Binder substitutions at the surface of a cupin domain

The target is an (S)-ureidoglycine aminohydrolase cupin domain-containing protein from Alphaproteobacteria.

Target sequence: MRLISFRDSLAPFEPWQPDPDRVVVAGATGGTQNLYESVDGRVFAGVWRASPGAWRVKYDEMEYCHITQGRARLTGSDGTVLDVSQGDGFVIPNGFEGVWEVLDAMEKHYVIVLPPDVHAP

Starting minibinder: QFKVPLTRRNRRFLEWLRDQLHRNSHHPKVAEQKFRNYLRHVRAAESPEQLREILREILEDFLERIGPVRQ

Predicted structure:
């Protein structure tokens, strides 16, 4: 296995935008560059980018985010607010429900961990 | 690859499920892996009865964890 440098990657970004039915503030569009996937398919790591906008989210996974550019605000359905900017790291826990808002065009590095698959045959 | 042949309704359900997973995700690769995880259970079904039970359990799990995109 080789070390994976996000900075040195030549992989293209896959386009992404929020589902229209989830949009709160129009404008967000971007992409992901998924650079690592564990053999068991539970762990993903890479780079995500987006233009300003806001959309509703419901997380069914854990995600660690490290902001490399821009600013964002996450507002939980319980009313809690987290403001993040370049240099900040934070965890979105499995089950988080709220609004993701990109305030300035942003980039984050992410690590996503899926929960164990509990649907056994 | 399916031990039990899928009906048209089963295929429509799986297509709807895949679409829902993508609509709820920031990351296409993650959405596809979640879909593949569900498919692994579908492929393991060995009778039509077991397939129906597995599909019902998948729907219940999806609705509990994520739920459909709301208007």
């Amino acid at each position: 296995m080789r070390l994976i440098s996000f900075r040195d990657s030549l992989a293209p970004f896959e386009p992404w935008q929020p589902d229209p039915d989830r949009v709160v503030v129009a404008g967000a569009t971007g992409g992901t560059q998924n650079l690592y996937e564990s053999v068991d398919g539970r762990v993903f790591a890479g780079v995500w980018r987006a233009s300003p906008g806001a959309w509703r989210v419901k997380y069914d996974e854990m995600e660690y985010c490290h902001i490399t550019q821009g600013r964002a605000r996450l507002t939980g359905s319980d009313g809690t607010v987290l403001d993040v900017s370049q240099g900040d790291g934070f965890v979105i826990p499995n089950g988080f429900e709220g609004v993701w808002e990109v305030l300035d065009a942003m980039e984050k590095h992410y690590v996503i961990v899926l929960p164990p698959d509990v649907h056994a045959p | 690859q399916f031990k039990v042949p899928l009906t048209r309704r089963n295929r429509r359900f799986l297509e709807w499920l895949r679409d829902q997973l993508h609509r709820n995700s920031h990351h296409p690769k993650v959405a596809e892996q979640k879909f593949r995880n569900y498919l692994r259970h579908v492929r393991a079904a060995e009778s039509p009865e077991q397939l129906r039970e597995i599909l019902r359990e998948i729907l219940e799990d999806f609705l509990e964890r994520i739920g459909p995109v709301r208007q």

All structures and binding outcomes here are computer predictions rather than measurements.

The first candidate changes the binder's Q to H at position 33, R to Q at position 40 and V to L at position 69, and predicted binding is about the same. In the second helix, H33 keeps the glutamine's contacts with target G41 and F44, hydrogen bonds to the G41 backbone and reaches L114. Q40 gives up a salt bridge to target D117, while L69, in the tail, leaves target D21 for R22, R56, K58 and E97. Gains and losses may cancel, and the starting design stays.

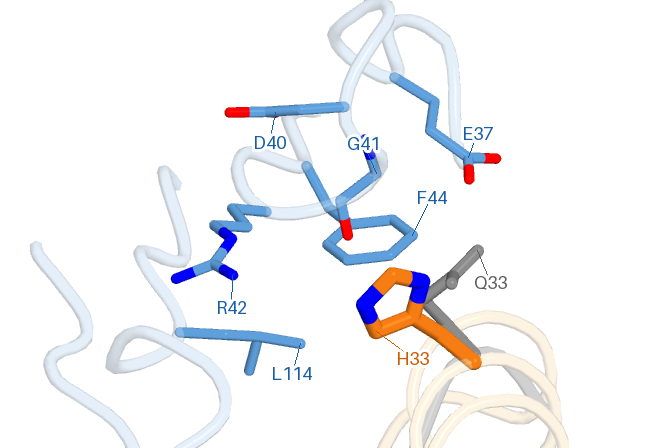
Q to H at position 33 near target G41, F44 and L114, with the old side chain gray, the new one orange and target residues blue. Each close-up shows one of several predicted models, with close polar atoms joined by dashes; the text follows the consensus of the predictions, so the two can differ.

With H to L at position 41, predicted binding is essentially unchanged. This second-helix histidine hydrogen bonds to target D117 and the H119 backbone and lies against A120 and P121. Leucine cannot make those side-chain bonds and touches V118 instead, so the bonds appear dispensable. The substitution is not kept.

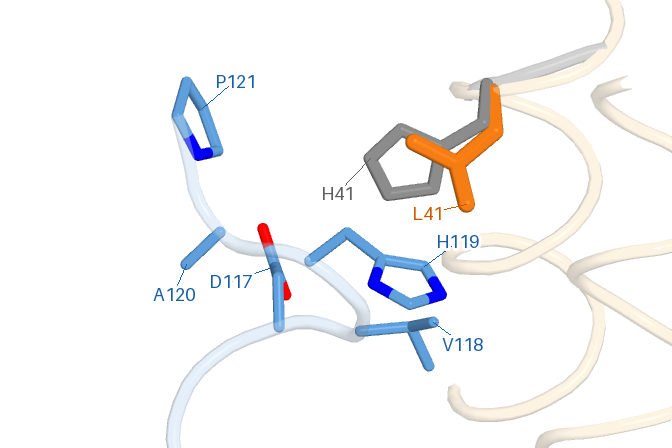
H to L at position 41, with target D117 through P121.

K to R at position 34 also gives similar predicted binding. The lysine, in the second helix, pairs with target E61 and touches L114. Arginine keeps the E61 salt bridge and adds another to D60, along with a backbone hydrogen bond, but binder I66 loses its contact with D60. Either positive side chain seems to suit this acidic loop, and lysine stays.

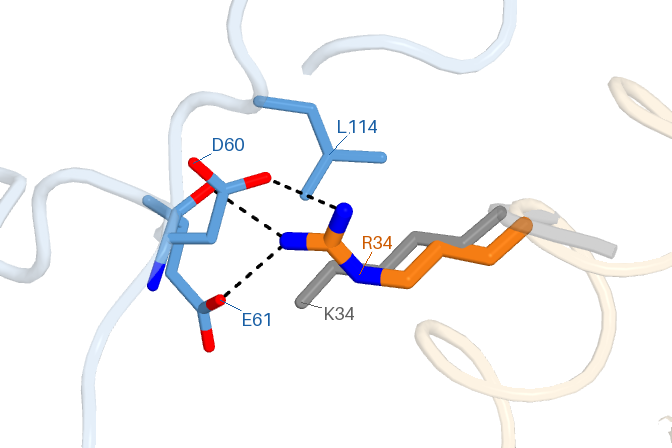
K to R at position 34, with target D60, E61 and L114.

E to D at position 64 makes no appreciable difference to predicted binding. The glutamate, in the third helix, only grazes target K58, and the shorter aspartate has no consistent partner. There is probably little to lose, and the starting design is retained.

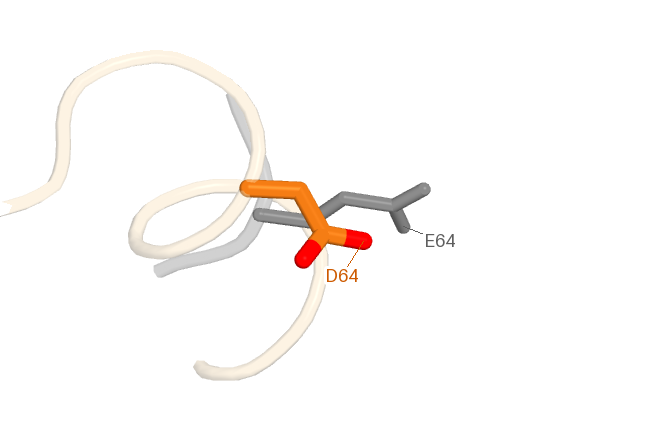
E to D at position 64, with no target residue close enough to draw.

After Q to E at position 33, the candidate is expected to bind about as well as before. Glutamate has nearly the same shape as glutamine and still rests against target G41 and F44. It also puts a negative charge near target E37, which loses its salt bridge with binder R36. The interface seems to tolerate this, but the substitution is not adopted.

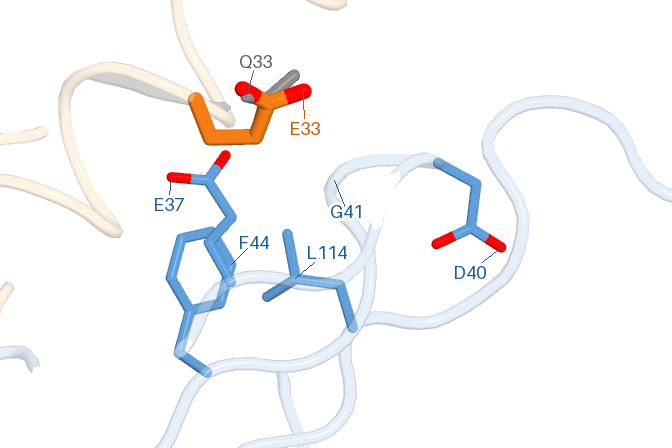
Q to E at position 33, with target E37, G41 and F44.

The next candidate combines H to Y at position 26, D to S at position 61 and R to K at position 65, and predicted binding holds level. In the loop before the binder's second helix, H26 lies against target W16, W55 and W100 and hydrogen bonds to W55 and Y59. Tyrosine keeps W16, adds W48 and bonds through its backbone to T32. In the third helix, S61 loses touch with target H119, and K65 stays beside target D60 without the arginine's salt bridge. The individual effects cannot be separated, and none of the three is kept.

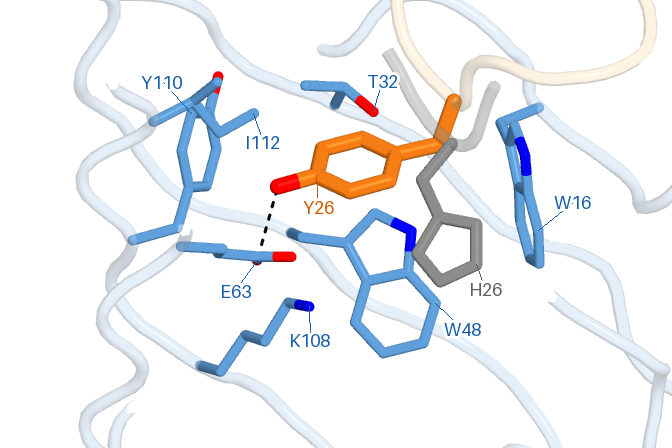
H to Y at position 26, with target W16, T32 and W48.

K to N at position 29, Q to F at position 33 and R to F at position 65 together make predicted binding weaker. The original residues touch target N34, the G41 and F44 patch, and D60, respectively. The new complex cannot be placed reliably, so its contacts offer no explanation. Removing positive charges while adding bulky rings could be unfavorable, but no single substitution can be blamed. The starting design remains the best design so far.

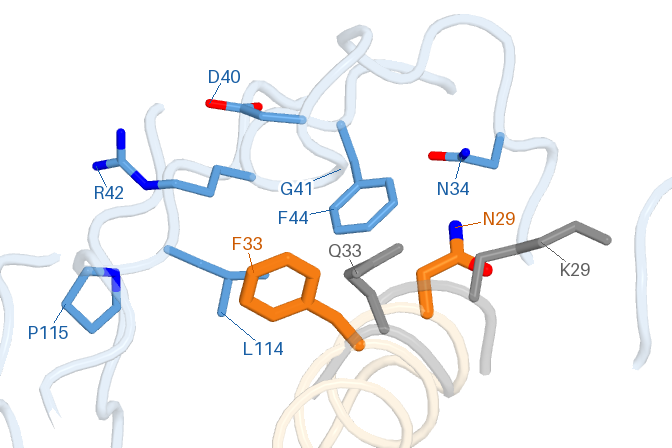
Q to F at position 33 and K to N at position 29, with target N34, G41, F44 and L114.

Y to R at position 38 leaves predicted binding much as it was. This second-helix tyrosine only brushes target H119, and arginine makes an equally faint approach to D60. An opposite charge nearby apparently offers little without a settled pairing, and tyrosine stays.

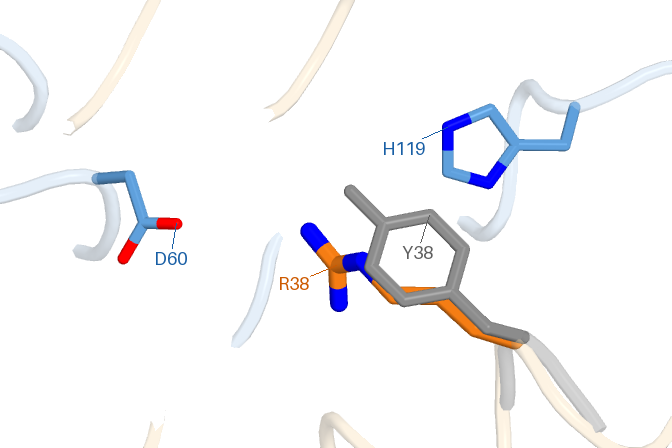
Y to R at position 38, with target D60 and H119.

With H to Y at position 27, the candidate is expected to be a stronger binder. The loop histidine sits against T32, W48, Y110 and I112 on the target's strands. Tyrosine keeps all of these and also hydrogen bonds to target E63 and K108. The likely explanation is that its longer side chain fills this largely hydrophobic site while carrying a hydroxyl to the charged residues. This becomes the best design so far, and Y27 is carried forward.

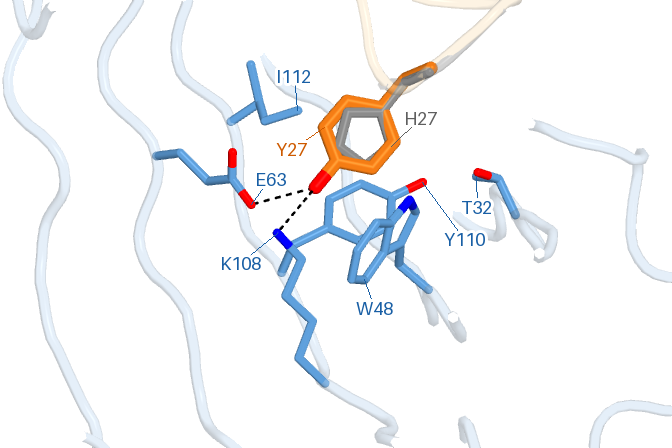
H to Y at position 27, with target T32, W48, E63, K108, Y110 and I112.

On the Y27 design, E to V at position 60 has no clear effect on predicted binding. Neither side chain at this third-helix position makes lasting contact with the target, which probably explains why so different a residue is tolerated. Glutamate is retained.

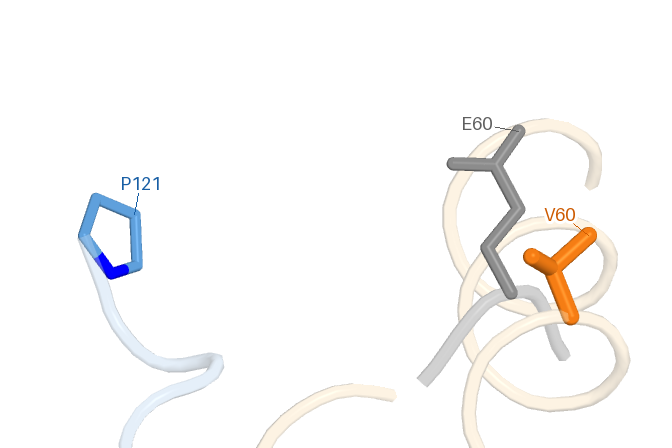
E to V at position 60, with target P121.

H to D at position 26 makes predicted binding stronger. The histidine lies among target W16, W48, W55 and W100. Aspartate keeps contact with W16 and the hydrogen bond to W55, moves its backbone hydrogen bond from target T32 to W48, and forms a salt bridge with target R22. That charge pairing may help, as may a better seating of the loop. D26 joins Y27 in the best design so far.

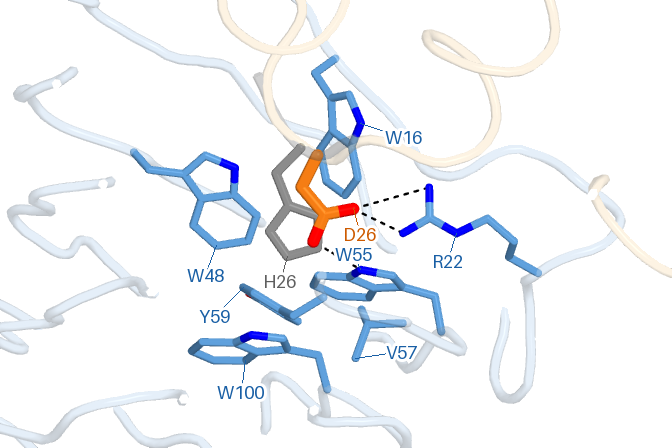
H to D at position 26, with target W16, R22, W48 and W55.

For N to P at position 24, predicted binding is much weaker. The loop asparagine only skims target R22, and proline makes just glancing contacts from W16 to P20. The larger change is at binder D26, which loses its salt bridge to target R22 and its hydrogen bonds to W48 and W55. Proline restricts the backbone and plausibly forces a loop shape that does not suit the aspartate. It is not carried forward.

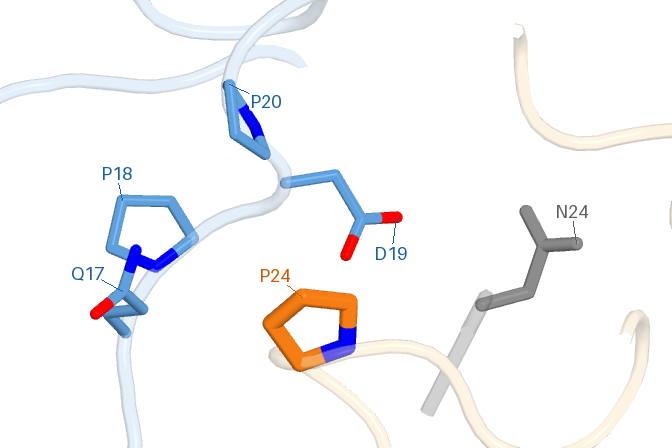
N to P at position 24, with the old binder overlaid on the new pose beside target Q17, P18, D19 and P20.

Combining N to Q at position 10, D to M at position 26 and L to E at position 63 yields about the same predicted binding as the best design so far. Binder positions 10 and 63, in the first and third helices, stay clear of the target before and after. Methionine gives up the aspartate's polar bonds and nestles among target W16, W48, W55 and W100, a reasonable setting for a flexible hydrophobic chain. The design with D26 and Y27 stays.

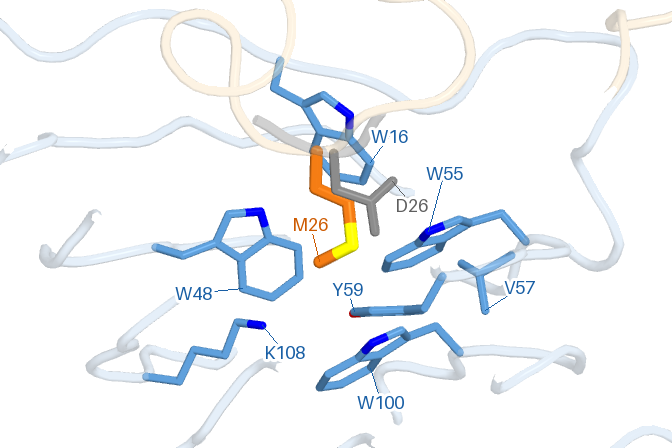
D to M at position 26, with target W16, W48, W55 and W100.

H to R at position 41 produces no real shift in predicted binding. Arginine loses the histidine's hydrogen bond to target D117 and makes one to H119. As with leucine earlier, this position seems undemanding, and histidine is kept.

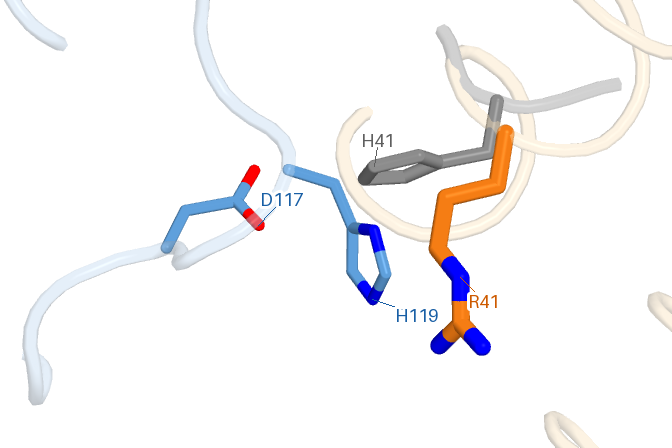
H to R at position 41, with target D117 and H119.

On its own, D to M at position 26 is expected to bind about as well as the best design so far. Methionine again lies against target W16, W48, W55 and W100, and binder N24 regains a hydrogen bond to target R22. The aspartate's salt bridge is therefore not essential, and hydrophobic contact can apparently replace its polar bonds. D26 stays in place.

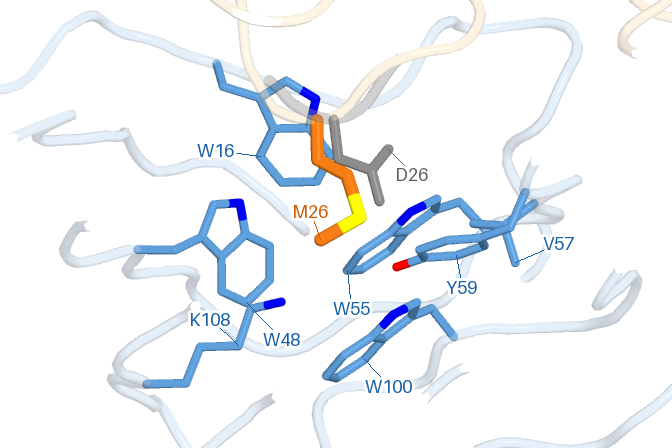
D to M at position 26, with target W16, W48, W55 and W100.

With N to P at position 24, D to M at position 26 and L to E at position 63, predicted binding is again comparable. P24 rests against target R22, while M26 touches target W16, W48 and W55 and bonds through its backbone to T32. Binder E63 stays off the interface. The large penalty seen with proline alone is absent, perhaps because methionine does not need the precise geometry of the aspartate's bonds. The best design so far is unchanged.

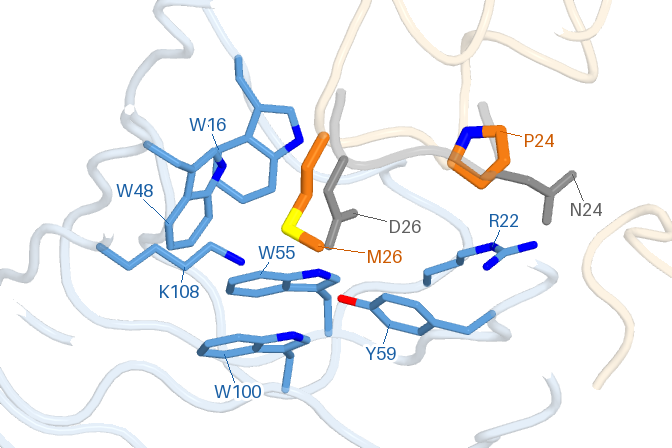
D to M at position 26 and N to P at position 24, with target W16, R22, W48 and W55.

N to Q at position 10, N to P at position 24 and D to M at position 26 give a candidate that is expected to be a stronger binder. Here the loop sits differently. P24 meets target Q17, and binder S25 forms a backbone-to-backbone hydrogen bond with Q17 and touches P18. Neither Q10 nor M26 holds a consistent target contact, binder R23 loses its salt bridge to target D19, and Y27 loses its bond to target E63. The new backbone pairing may outweigh these losses, but no substitution can be credited alone, and the contacts do not explain any role for Q10. All three are kept.

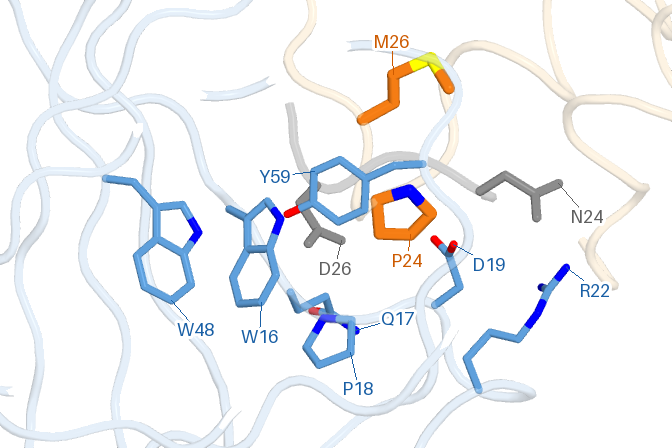
D to M at position 26 and N to P at position 24, with target W16, Q17, P18, D19 and R22.

That candidate is the best overall. It carries Q10, P24, M26 and Y27, its modelled interface is confident, and its predicted binding is much stronger than that of the starting design.

Final sequence: QFKVPLTRRQRRFLEWLRDQLHRPSMYPKVAEQKFRNYLRHVRAAESPEQLREILREILEDFLERIGPVRQ

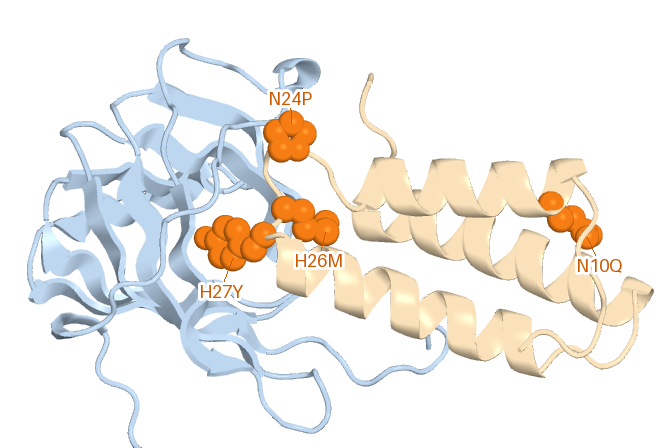
The final complex, with the target pale blue, the binder pale orange and side chains that differ from the start as orange spheres.

For this target, the predictions favor a binder anchored by the loop at positions 23 to 27. They prefer tyrosine to histidine at 27, with its ring against target W16, T32, W48, Y110 and I112, although its hydrogen bonds do not persist in the final model. Positions 24 and 26 are best chosen together. With asparagine at 24, either aspartate or methionine serves at 26, while the top design pairs P24 with M26, alongside Q10, and lets S25 hydrogen bond along the target's W16 to D19 loop.

Beyond the loop, the favored models place binder K29, V30 and Q33 against target F44, positive side chains at 34 and 65 by target D60 and E61, and R40 by target D117, though not every salt bridge appears necessary. Binder positions 38, 41, 60 and 64 tolerate the substitutions tried without a predicted gain. What the predictions disfavor is P24 together with D26, and the combination of N29, F33 and F65.